User: The target is a PqqD family protein from Pseudomonadota: MQLSDRFAVSADVVAREVGGEMVLLDLSSGQYFGLDPVGGRIWELLAEGPRELAELCDSVEAEFEAPRDRIEADLLALAKQLKDQDLIVAA

The starting antibody Fv, numbered sequentially along each chain, is: VH: QVQLVQSGAEVKKPGSSVKVSCKASGGSISLSAVHWVRQAPGQGLEWMGGIIPIFDITDYNQRFKGRVTITADESTSTAYMELSSLRSEDTAVYYCARTKAGDSPFSPMLYWGQGTLVTVSS VL: DIVMTQTPLSLSVTPGQPASISCRSSQSLVASNGENRLHWYLQKPGQSPQLLIYFASNRASGVPDRFSGSGSGTDFTLKISRVEAEDVGVYYCMQSIQNPRTFGQGTKLEIK

The predicted pose of the binder on its target:
């Protein structure tokens, strides 16, 4: 997993924000997932179209107060989790 | 203990519509799949459609060709099924049924309402 | 649509004897994760259907252990090891692999 990797949201996943968190349902597996507010924002950006992880880091850095190196580490970890669950796909 | 309580029996004329309610107690319907199943007198079970209320995702048995509308009101934990253009062959008991909250939409219908008899006669 | 075929359509059983009901589907009910999306319901006289077995072989809460489900793919069986008077009613299989959800025709179980 590298910051130059590009992902899109799976076409089988629906999402809705509830109480500041994001609820996902993978219609193919029938499984529900939850994302915290930062993860939910990342999901929204990916839902607008395919993105490189570095581009997502740029957006998160512009919107949230956090060091870039922490944003990069957290985003790589989140992307791996989402990919391992088939919620995002290589684009 | 989850209970599904349906609205009472109805007698309708051909060409009219009926709307049956299904109120859940003991839990939210938001993360459930809510299904509607009917049973004509002496006959088997027929799935009409369902809804996943949190996403407002509906799907219908094409046999009804747009005569069925399923909705849900999360704030009152109530689902509704409306069947339009009623015919005599629509005389049946109509059941609501739902999955356990948080279970996959592919999970079985676990909780069932008591059924609502709809009689269509001229 | 997935056609669900039950055999027999009617059973008459002496109390204490076993009963077996077959359900066959027109296509595989196995999901990509290996789950058989086939369920069994009992509708006792004058009652709503109640879940007996889910995902082919799991007993629902409160269902006696004399009920068991087996099978995979397109062929499934519900067995009652010792039929009791309270087991009378109509048994339905139902698939949840796709919409429309479809039921078998039902198997009426009676005590003789």
């Amino acid at each position: 997993m590298q910051l130059s990797d590009r992902f899109a949201v799976s076409a089988d996943v629906v999402a809705r924000e509830v109480g500041g968190e994001m609820v996902l349902l993978d219609l193919s597996s029938g499984q529900y997932f939850g994302l915290d507010p930062v993860g939910g924002r990342i999901w929204e950006l990916l839902a607008e179209g395919p993105r490189e992880l570095a581009e997502l880091c740029d957006s998160v850095e512009a919107e949230f107060e956090a060091p870039r190196d922490r944003i990069e580490a957290d985003l790589l970890a989140l992307a791996k989790q989402l990919k391992d669950q088939d919620l995002i796909v290589a684009a | 203990q989850v209970q599904l309580v349906q609205s009472g029996a109805e007698v309708k004329k051909p060409g009219s519509s009926v709307k049956v309610s299904c109120k859940a107690s003991g839990g939210s319907i938001s993360l459930s799949a809510v299904h509607w199943v009917r049973q004509a007198p002496g006959q088997g079970l027929e799935w009409m459609g369902g809804i996943i209320p949190i996403f407002d995702i509906t799907d219908y048995n094409q046999r009804f060709k747009g005569r069925v509308t399923i909705t849900a009101d999360e704030s009152t934990s109530t689902a509704y099924m409306e069947l339009s253009s009623l015919r005599s062959e629509d005389t049946a008991v109509y059941y609501c049924a739902r999955t356990k909250a948080g279970d996959s939409p592919f999970s079985p219908m676990l909780y069932w309402g008591q059924g609502t008899l709809v009689t269509v006669s001229s | 649509d997935i056609v669900m075929t039950q055999t027999p359509l009617s059973l008459s059983v002496t109390p204490g004897q076993p009963a077996s009901i077959s359900c066959r589907s027109s296509q595989s009910l196995v999901a990509s994760n290996g789950e058989n999306r086939l369920h069994w319901y009992l509708q006792k006289p004058g009652q709503s259907p109640q879940l007996l077995i889910y995902f082919a072989s799991n007993r629902a809460s409160g269902v006696p252990d004399r009920f068991s489900g087996s099978g995979s793919g397109t062929d499934f069986t519900l067995k009652i090891s010792r039929v009791e008077a309270e087991d009378v009613g109509v048994y339905y299989c139902m698939q949840s692999i796709q919409n429309p959800r479809t039921f078998g025709q039902g198997t009426k179980l009676e005590i003789k």

Model: Every structure and binding outcome here is a computed prediction, not a measurement.

User: True or false: swapping VH isoleucine 54 to leucine and VL arginine 37 to lysine would cost the binder some binding.

Model: False; predicted binding is retained, and the starting design remains the running best. Like isoleucine, Leu54 in CDR-H2 makes a backbone hydrogen bond to target Arg16 and rests against target Val18 and Val23, as suits a similarly sized hydrophobic residue. It adds packing against Arg16, while Lys37 in CDR-L1 gives up a faint contact with target Ser29.

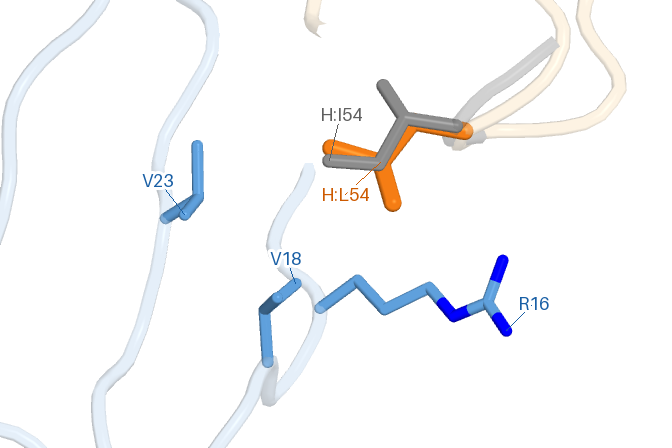
VH isoleucine 54 to leucine, with the old side chain gray, the new one orange, and target Arg16, Val18 and Val23 blue. These views use one predicted model apiece and draw its polar contacts as dashes; some don't hold up in repeat predictions, and the text doesn't count them.

User: Describe the change in predicted affinity from VH aspartate 103 to phenylalanine and VH serine 104 to glutamine.

Model: Predicted affinity falls sharply. Beforehand, in CDR-H3, Asp103 grazes target Tyr32 and Ser104 lies against target Gly30. Two larger side chains may crowd the loop, but the new complex is too uncertain to show this.

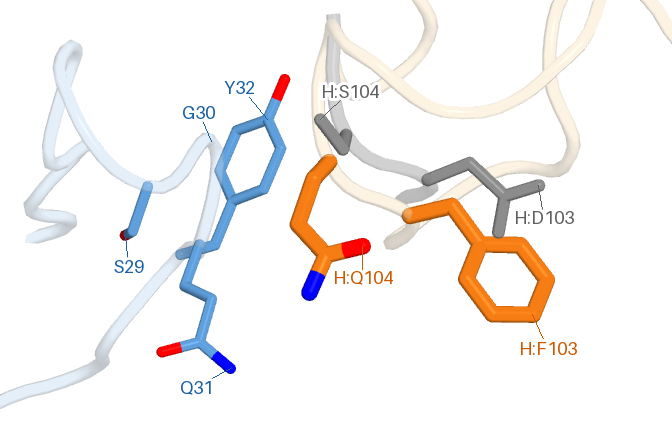
VH aspartate 103 to phenylalanine and serine 104 to glutamine, with target Ser29 through Tyr32.

User: True or false: VH leucine 31 to phenylalanine with VH phenylalanine 106 to glutamate changes binding very little.

Model: False; modelled binding deteriorates. In the running best, Leu31 in CDR-H1 meets target Tyr32, and Phe106 in CDR-H3 covers target Ser29 and Gly30. The variant cannot be placed reliably, so either extra bulk at 31 or a charge replacing the ring at 106 could be responsible.

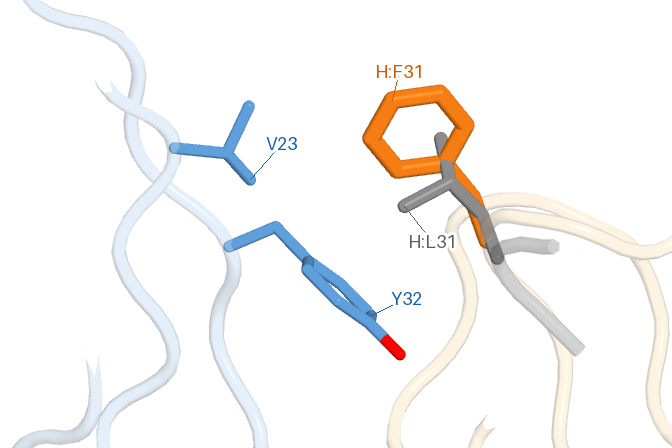
VH leucine 31 to phenylalanine, with target Val23 and Tyr32.

User: True or false: VH alanine 33 to valine with VH isoleucine 57 to leucine would cost some binding.

Model: False; it gains predicted binding, and both swaps enter the running best. Position 33 in CDR-H1 has no stable target contact before or after. Position 57 in CDR-H2 trades packing against target Val14 for a light touch on target Leu27. These contacts don't explain the gain.

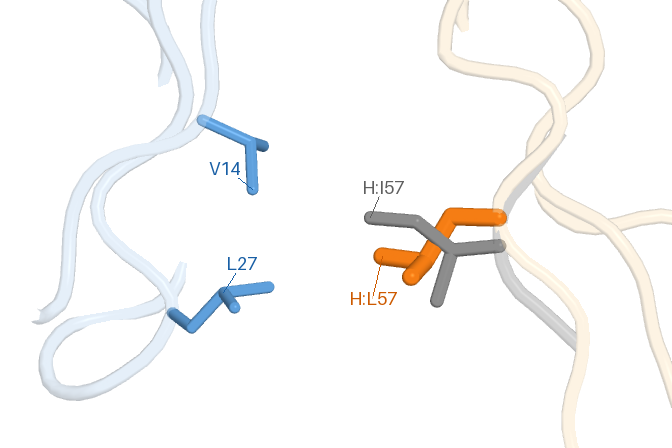
VH isoleucine 57 to leucine, with target Val14 and Leu27.

User: How does predicted affinity respond to VH proline 53 to arginine and VH serine 104 to asparagine?

Model: It falls steeply. Pro53 in CDR-H2 skims target Arg16 and Ser104 meets target Gly30, but their replacements yield no dependable arrangement. Placing one arginine near another may cause repulsion, and losing proline may loosen the loop, though Asn104 could also contribute.

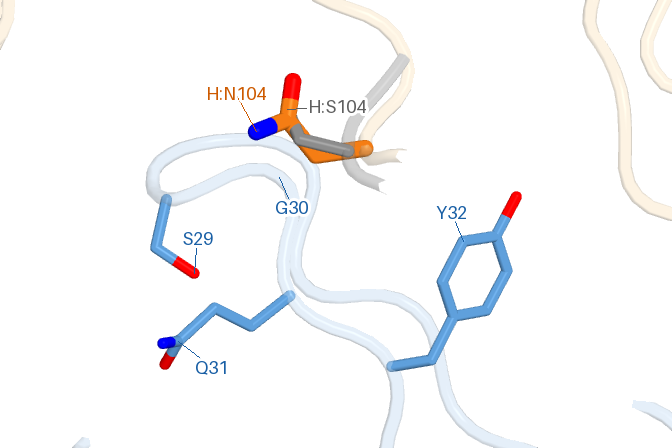
VH serine 104 to asparagine, with target Ser29 through Tyr32.

User: True or false: compared with the running best, VH leucine 57 to proline with VH aspartate 103 to threonine changes binding very little.

Model: False; predicted binding deteriorates greatly. The old residues only brush target Leu27 and Tyr32, respectively, and the new contacts are uncertain. Since little direct contact is at stake, altered loop shape is a plausible cause, perhaps through proline's restricted backbone.

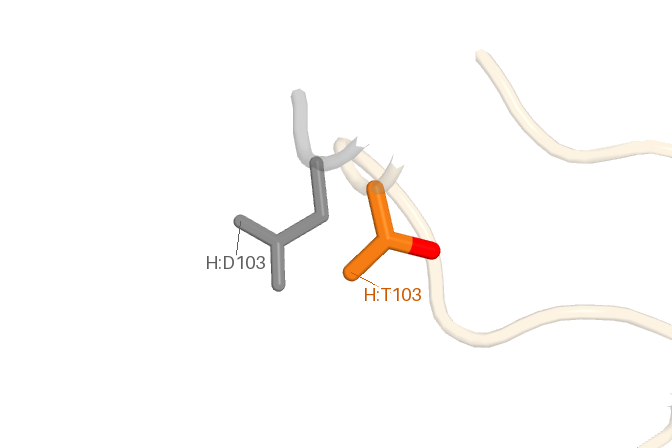
VH aspartate 103 to threonine, with no target residue near enough to draw.

User: True or false: VH proline 105 to isoleucine with VH serine 107 to glycine would cost some binding.

Model: False; the predicted gain is large, and both CDR-H3 swaps join the running best. Pro105 sits against target Leu25 and Gly30. Ile105 keeps both contacts, reaches target Tyr32 and forms a backbone-to-backbone hydrogen bond with Gly30. Meanwhile, VH Phe55 stops packing against Tyr32, and VH Ser104 loosens from Gly30.

Isoleucine offers a branched hydrophobic side chain and the backbone NH that proline lacks, which may explain the gain. Neither residue at 107 holds a target contact, but glycine's flexibility could help the loop settle, so the credit belongs to the pair.

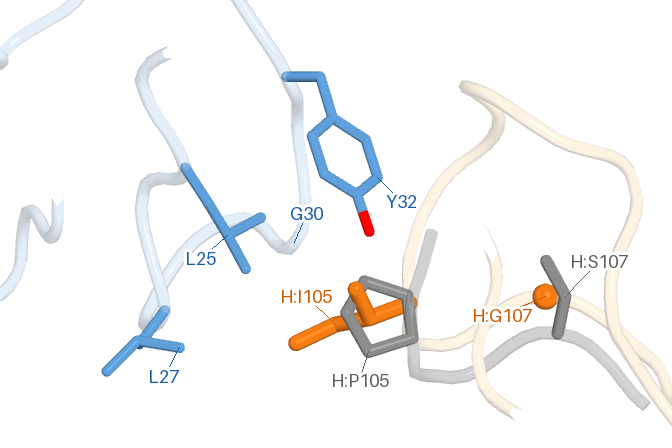
VH proline 105 to isoleucine and serine 107 to glycine, with target Leu25, Leu27, Gly30 and Tyr32.

User: Describe the effect on affinity of VH glycine 102 to serine and VH serine 104 to glutamine.

Model: Predicted affinity falls. Position 102 in CDR-H3 grazes target Tyr32 either way. Gln104 presses against target Gly30, whereas serine only skims Ser29, Gly30 and Gln31. The contacts give no clear cause, though this stretch of loop may prefer its smaller residues.

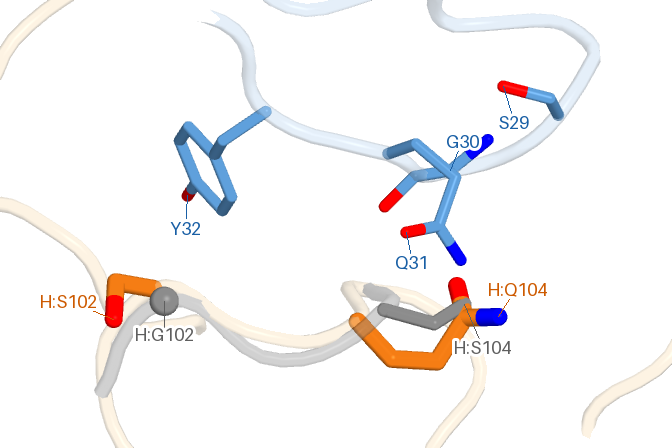
VH glycine 102 to serine and serine 104 to glutamine, with target Ser29 through Tyr32.

User: True or false: VH threonine 58 to isoleucine with VH phenylalanine 106 to tyrosine changes binding very little.

Model: True in the predictions, so the running best stands. Position 58 in CDR-H2 makes no lasting target contact in either form. Tyr106 still covers target Ser29 and Gly30, suggesting that the shared ring is what matters. It adds a hydrogen bond to the backbone of target Leu27, and VH Phe55 regains target Tyr32, without evident net benefit.

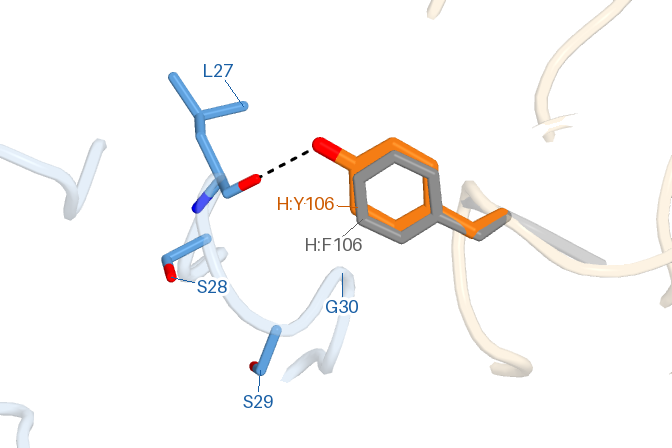
VH phenylalanine 106 to tyrosine, with target Leu27 through Gly30.

User: True or false: VH glycine 102 to leucine with VH phenylalanine 106 to valine would cost some binding.

Model: True, much predicted binding is lost. Leu102 now packs against target Tyr32, and VH Ser104 gains a hydrogen bond to the backbone of target Gly30. However, Val106 hardly reaches target Ser29 and loses Gly30. Valine is probably too short to replace the ring, though losing glycine could also strain the loop.

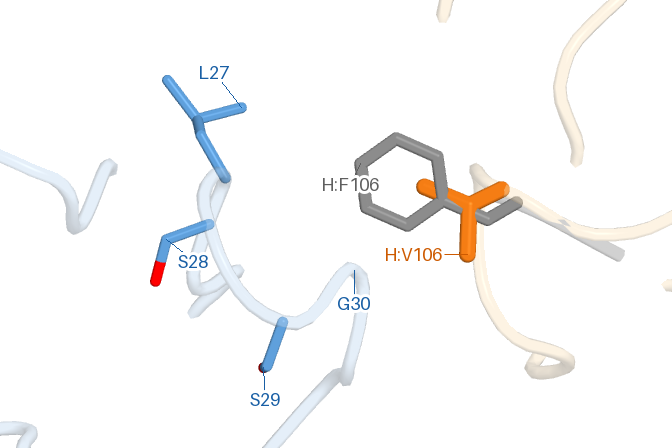
VH phenylalanine 106 to valine, with target Leu27 through Gly30.

User: What happens to affinity with VH phenylalanine 106 to leucine and VL glutamine 98 to asparagine?

Model: Predicted affinity falls. Leu106 keeps target Ser29 but no longer covers Gly30, although VH Ser104 gains hydrogen bonds to both backbones. VL position 98 in CDR-L3 has no consistent target contact either way, making the missing ring the likelier cause.

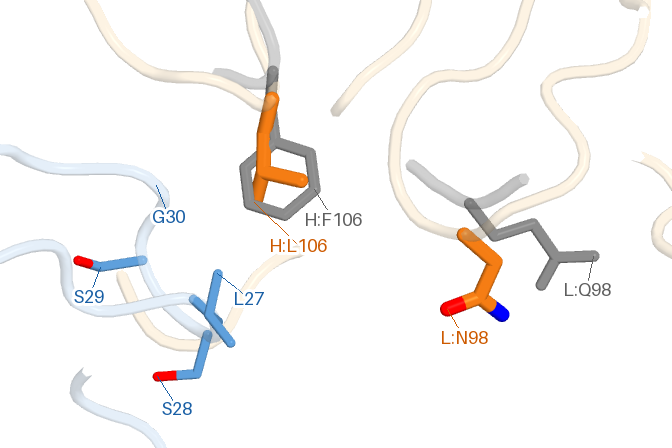
VH phenylalanine 106 to leucine and VL glutamine 98 to asparagine, with target Leu27 through Gly30.

User: True or false: VH phenylalanine 55 to methionine with VH phenylalanine 106 to leucine changes binding very little.

Model: False; computed binding deteriorates severely. Phe55 in CDR-H2 spans target strand residues Val14, Ala15, Arg16, Val23 and Leu25. Methionine picks up Leu24 but loses Ala15 and Arg16. Target Arg16 also loses its packing with VH Ile54 and its salt bridge to VH framework residue Glu74, while Leu106 merely brushes target Leu27 through Gly30. The drop exceeds that of the previous round, which also has Leu106, suggesting that the ring at 55 matters too.

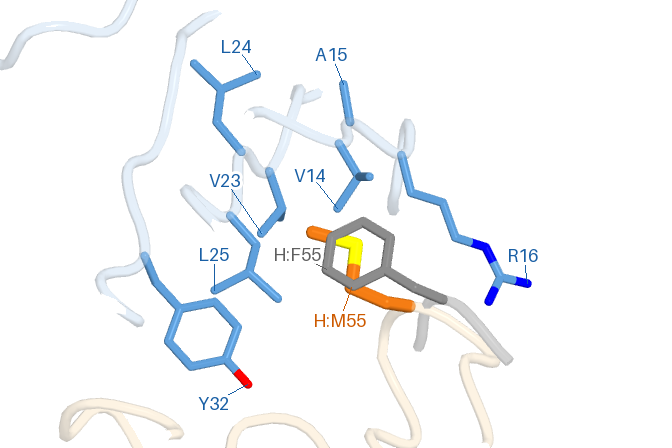
VH phenylalanine 55 to methionine, with target Val14 through Arg16, Val23 through Leu25, and Tyr32.

User: True or false: VH phenylalanine 106 to histidine with VH glycine 107 to serine would cost some binding.

Model: True, the design loses predicted binding. His106 only skims target Leu27 through Gly30, and position 107 still has no firm contact. VH Phe55 regains target Tyr32, but VH Leu31 loses a backbone hydrogen bond to that residue. A smaller, more polar ring may cover the target loop less well, or restoring serine may restrict CDR-H3.

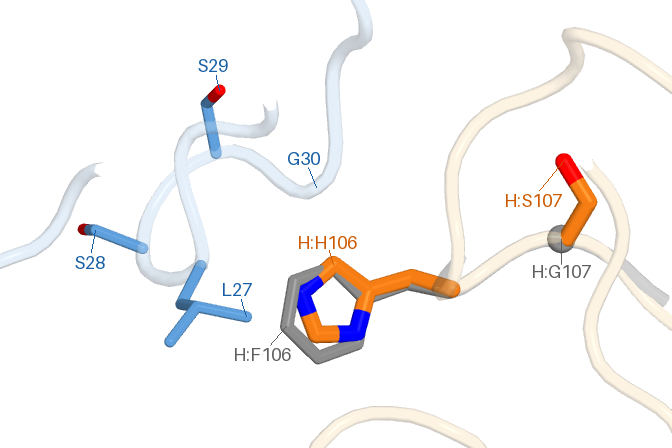
VH phenylalanine 106 to histidine and glycine 107 to serine, with target Leu27 through Gly30.

User: Describe the change in affinity from VH phenylalanine 106 to leucine and VL arginine 37 to tyrosine.

Model: Predicted affinity falls. The ring's packing against target Ser29 and Gly30 gives way to leucine's glancing contacts with Ser28 and Ser29. Tyr37 also loses arginine's light touch on those serines, so both swaps may contribute.

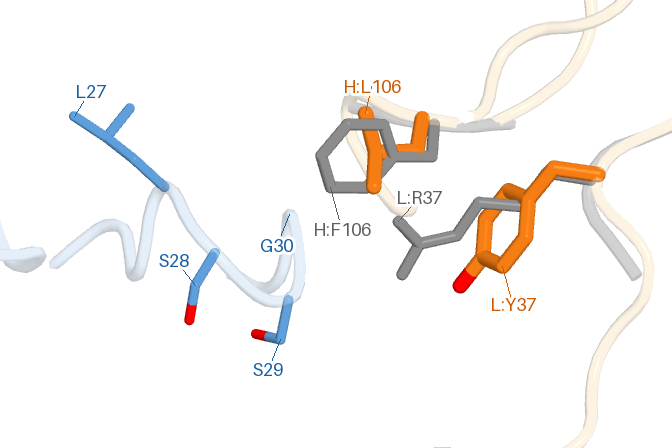
VH phenylalanine 106 to leucine and VL arginine 37 to tyrosine, with target Leu27 through Gly30.

User: True or false: VH serine 32 to aspartate with VH serine 104 to threonine changes binding very little.

Model: False; modelled binding deteriorates. Position 32 in CDR-H1 grazes target Tyr32 either way, and Thr104 replaces serine's faint contacts with a hydrogen bond to the backbone of target Gly30. The contacts don't account for the loss, though the added charge or branching might.

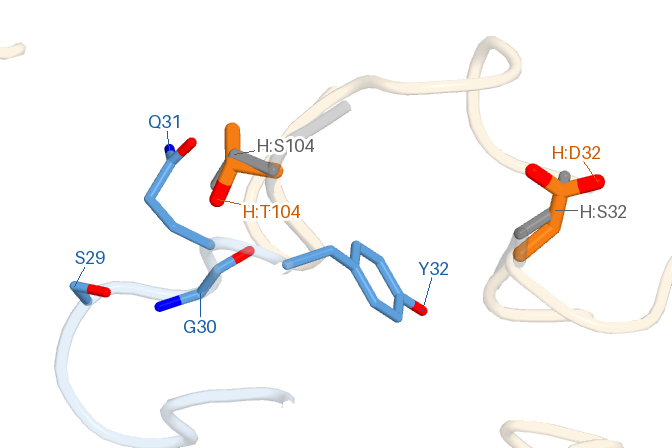
VH serine 32 to aspartate and serine 104 to threonine, with target Ser29 through Tyr32.

User: Which design is best overall, and what does this target want?

Model: The best is predicted to bind far better than the start. It carries four VH swaps: alanine 33 to valine, isoleucine 57 to leucine, proline 105 to isoleucine and serine 107 to glycine.

Its sequence is: VH: QVQLVQSGAEVKKPGSSVKVSCKASGGSISLSVVHWVRQAPGQGLEWMGGIIPIFDLTDYNQRFKGRVTITADESTSTAYMELSSLRSEDTAVYYCARTKAGDSIFGPMLYWGQGTLVTVSS VL: DIVMTQTPLSLSVTPGQPASISCRSSQSLVASNGENRLHWYLQKPGQSPQLLIYFASNRASGVPDRFSGSGSGTDFTLKISRVEAEDVGVYYCMQSIQNPRTFGQGTKLEIK

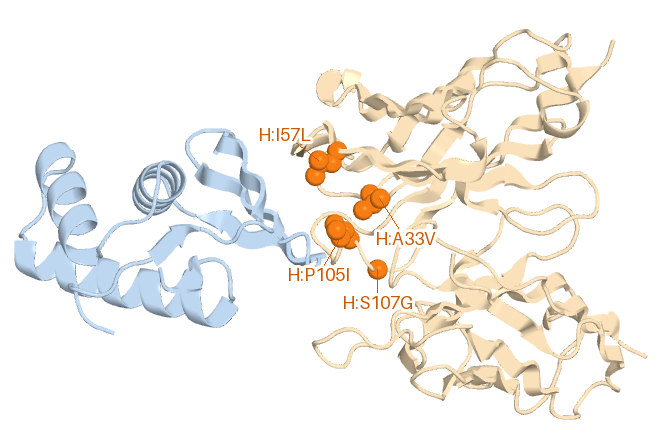
The final complex, with the target pale blue, the binder pale orange and side chains that differ from the start as orange spheres.

The predictions favor hydrophobic VH side chains on the target's strands, supported by backbone hydrogen bonds. VH Leu31 meets target Tyr32, VH Ile54 and Phe55 cover the patch around target Arg16 and Val23, and acidic VH Glu74 pairs with Arg16. In CDR-H3, they favor isoleucine at 105 against target Leu25, Gly30 and Tyr32, together with glycine at 107, and phenylalanine or tyrosine at 106 over the target loop at Ser29 and Gly30.

Because the swaps come in pairs, what to avoid is less certain. The predictions disfavor smaller or charged residues at VH 106, losing the ring at VH 55, and replacing VH Gly102, Asp103 or Ser104. They also favor keeping aromatic packing over trading it for extra hydrogen bonds.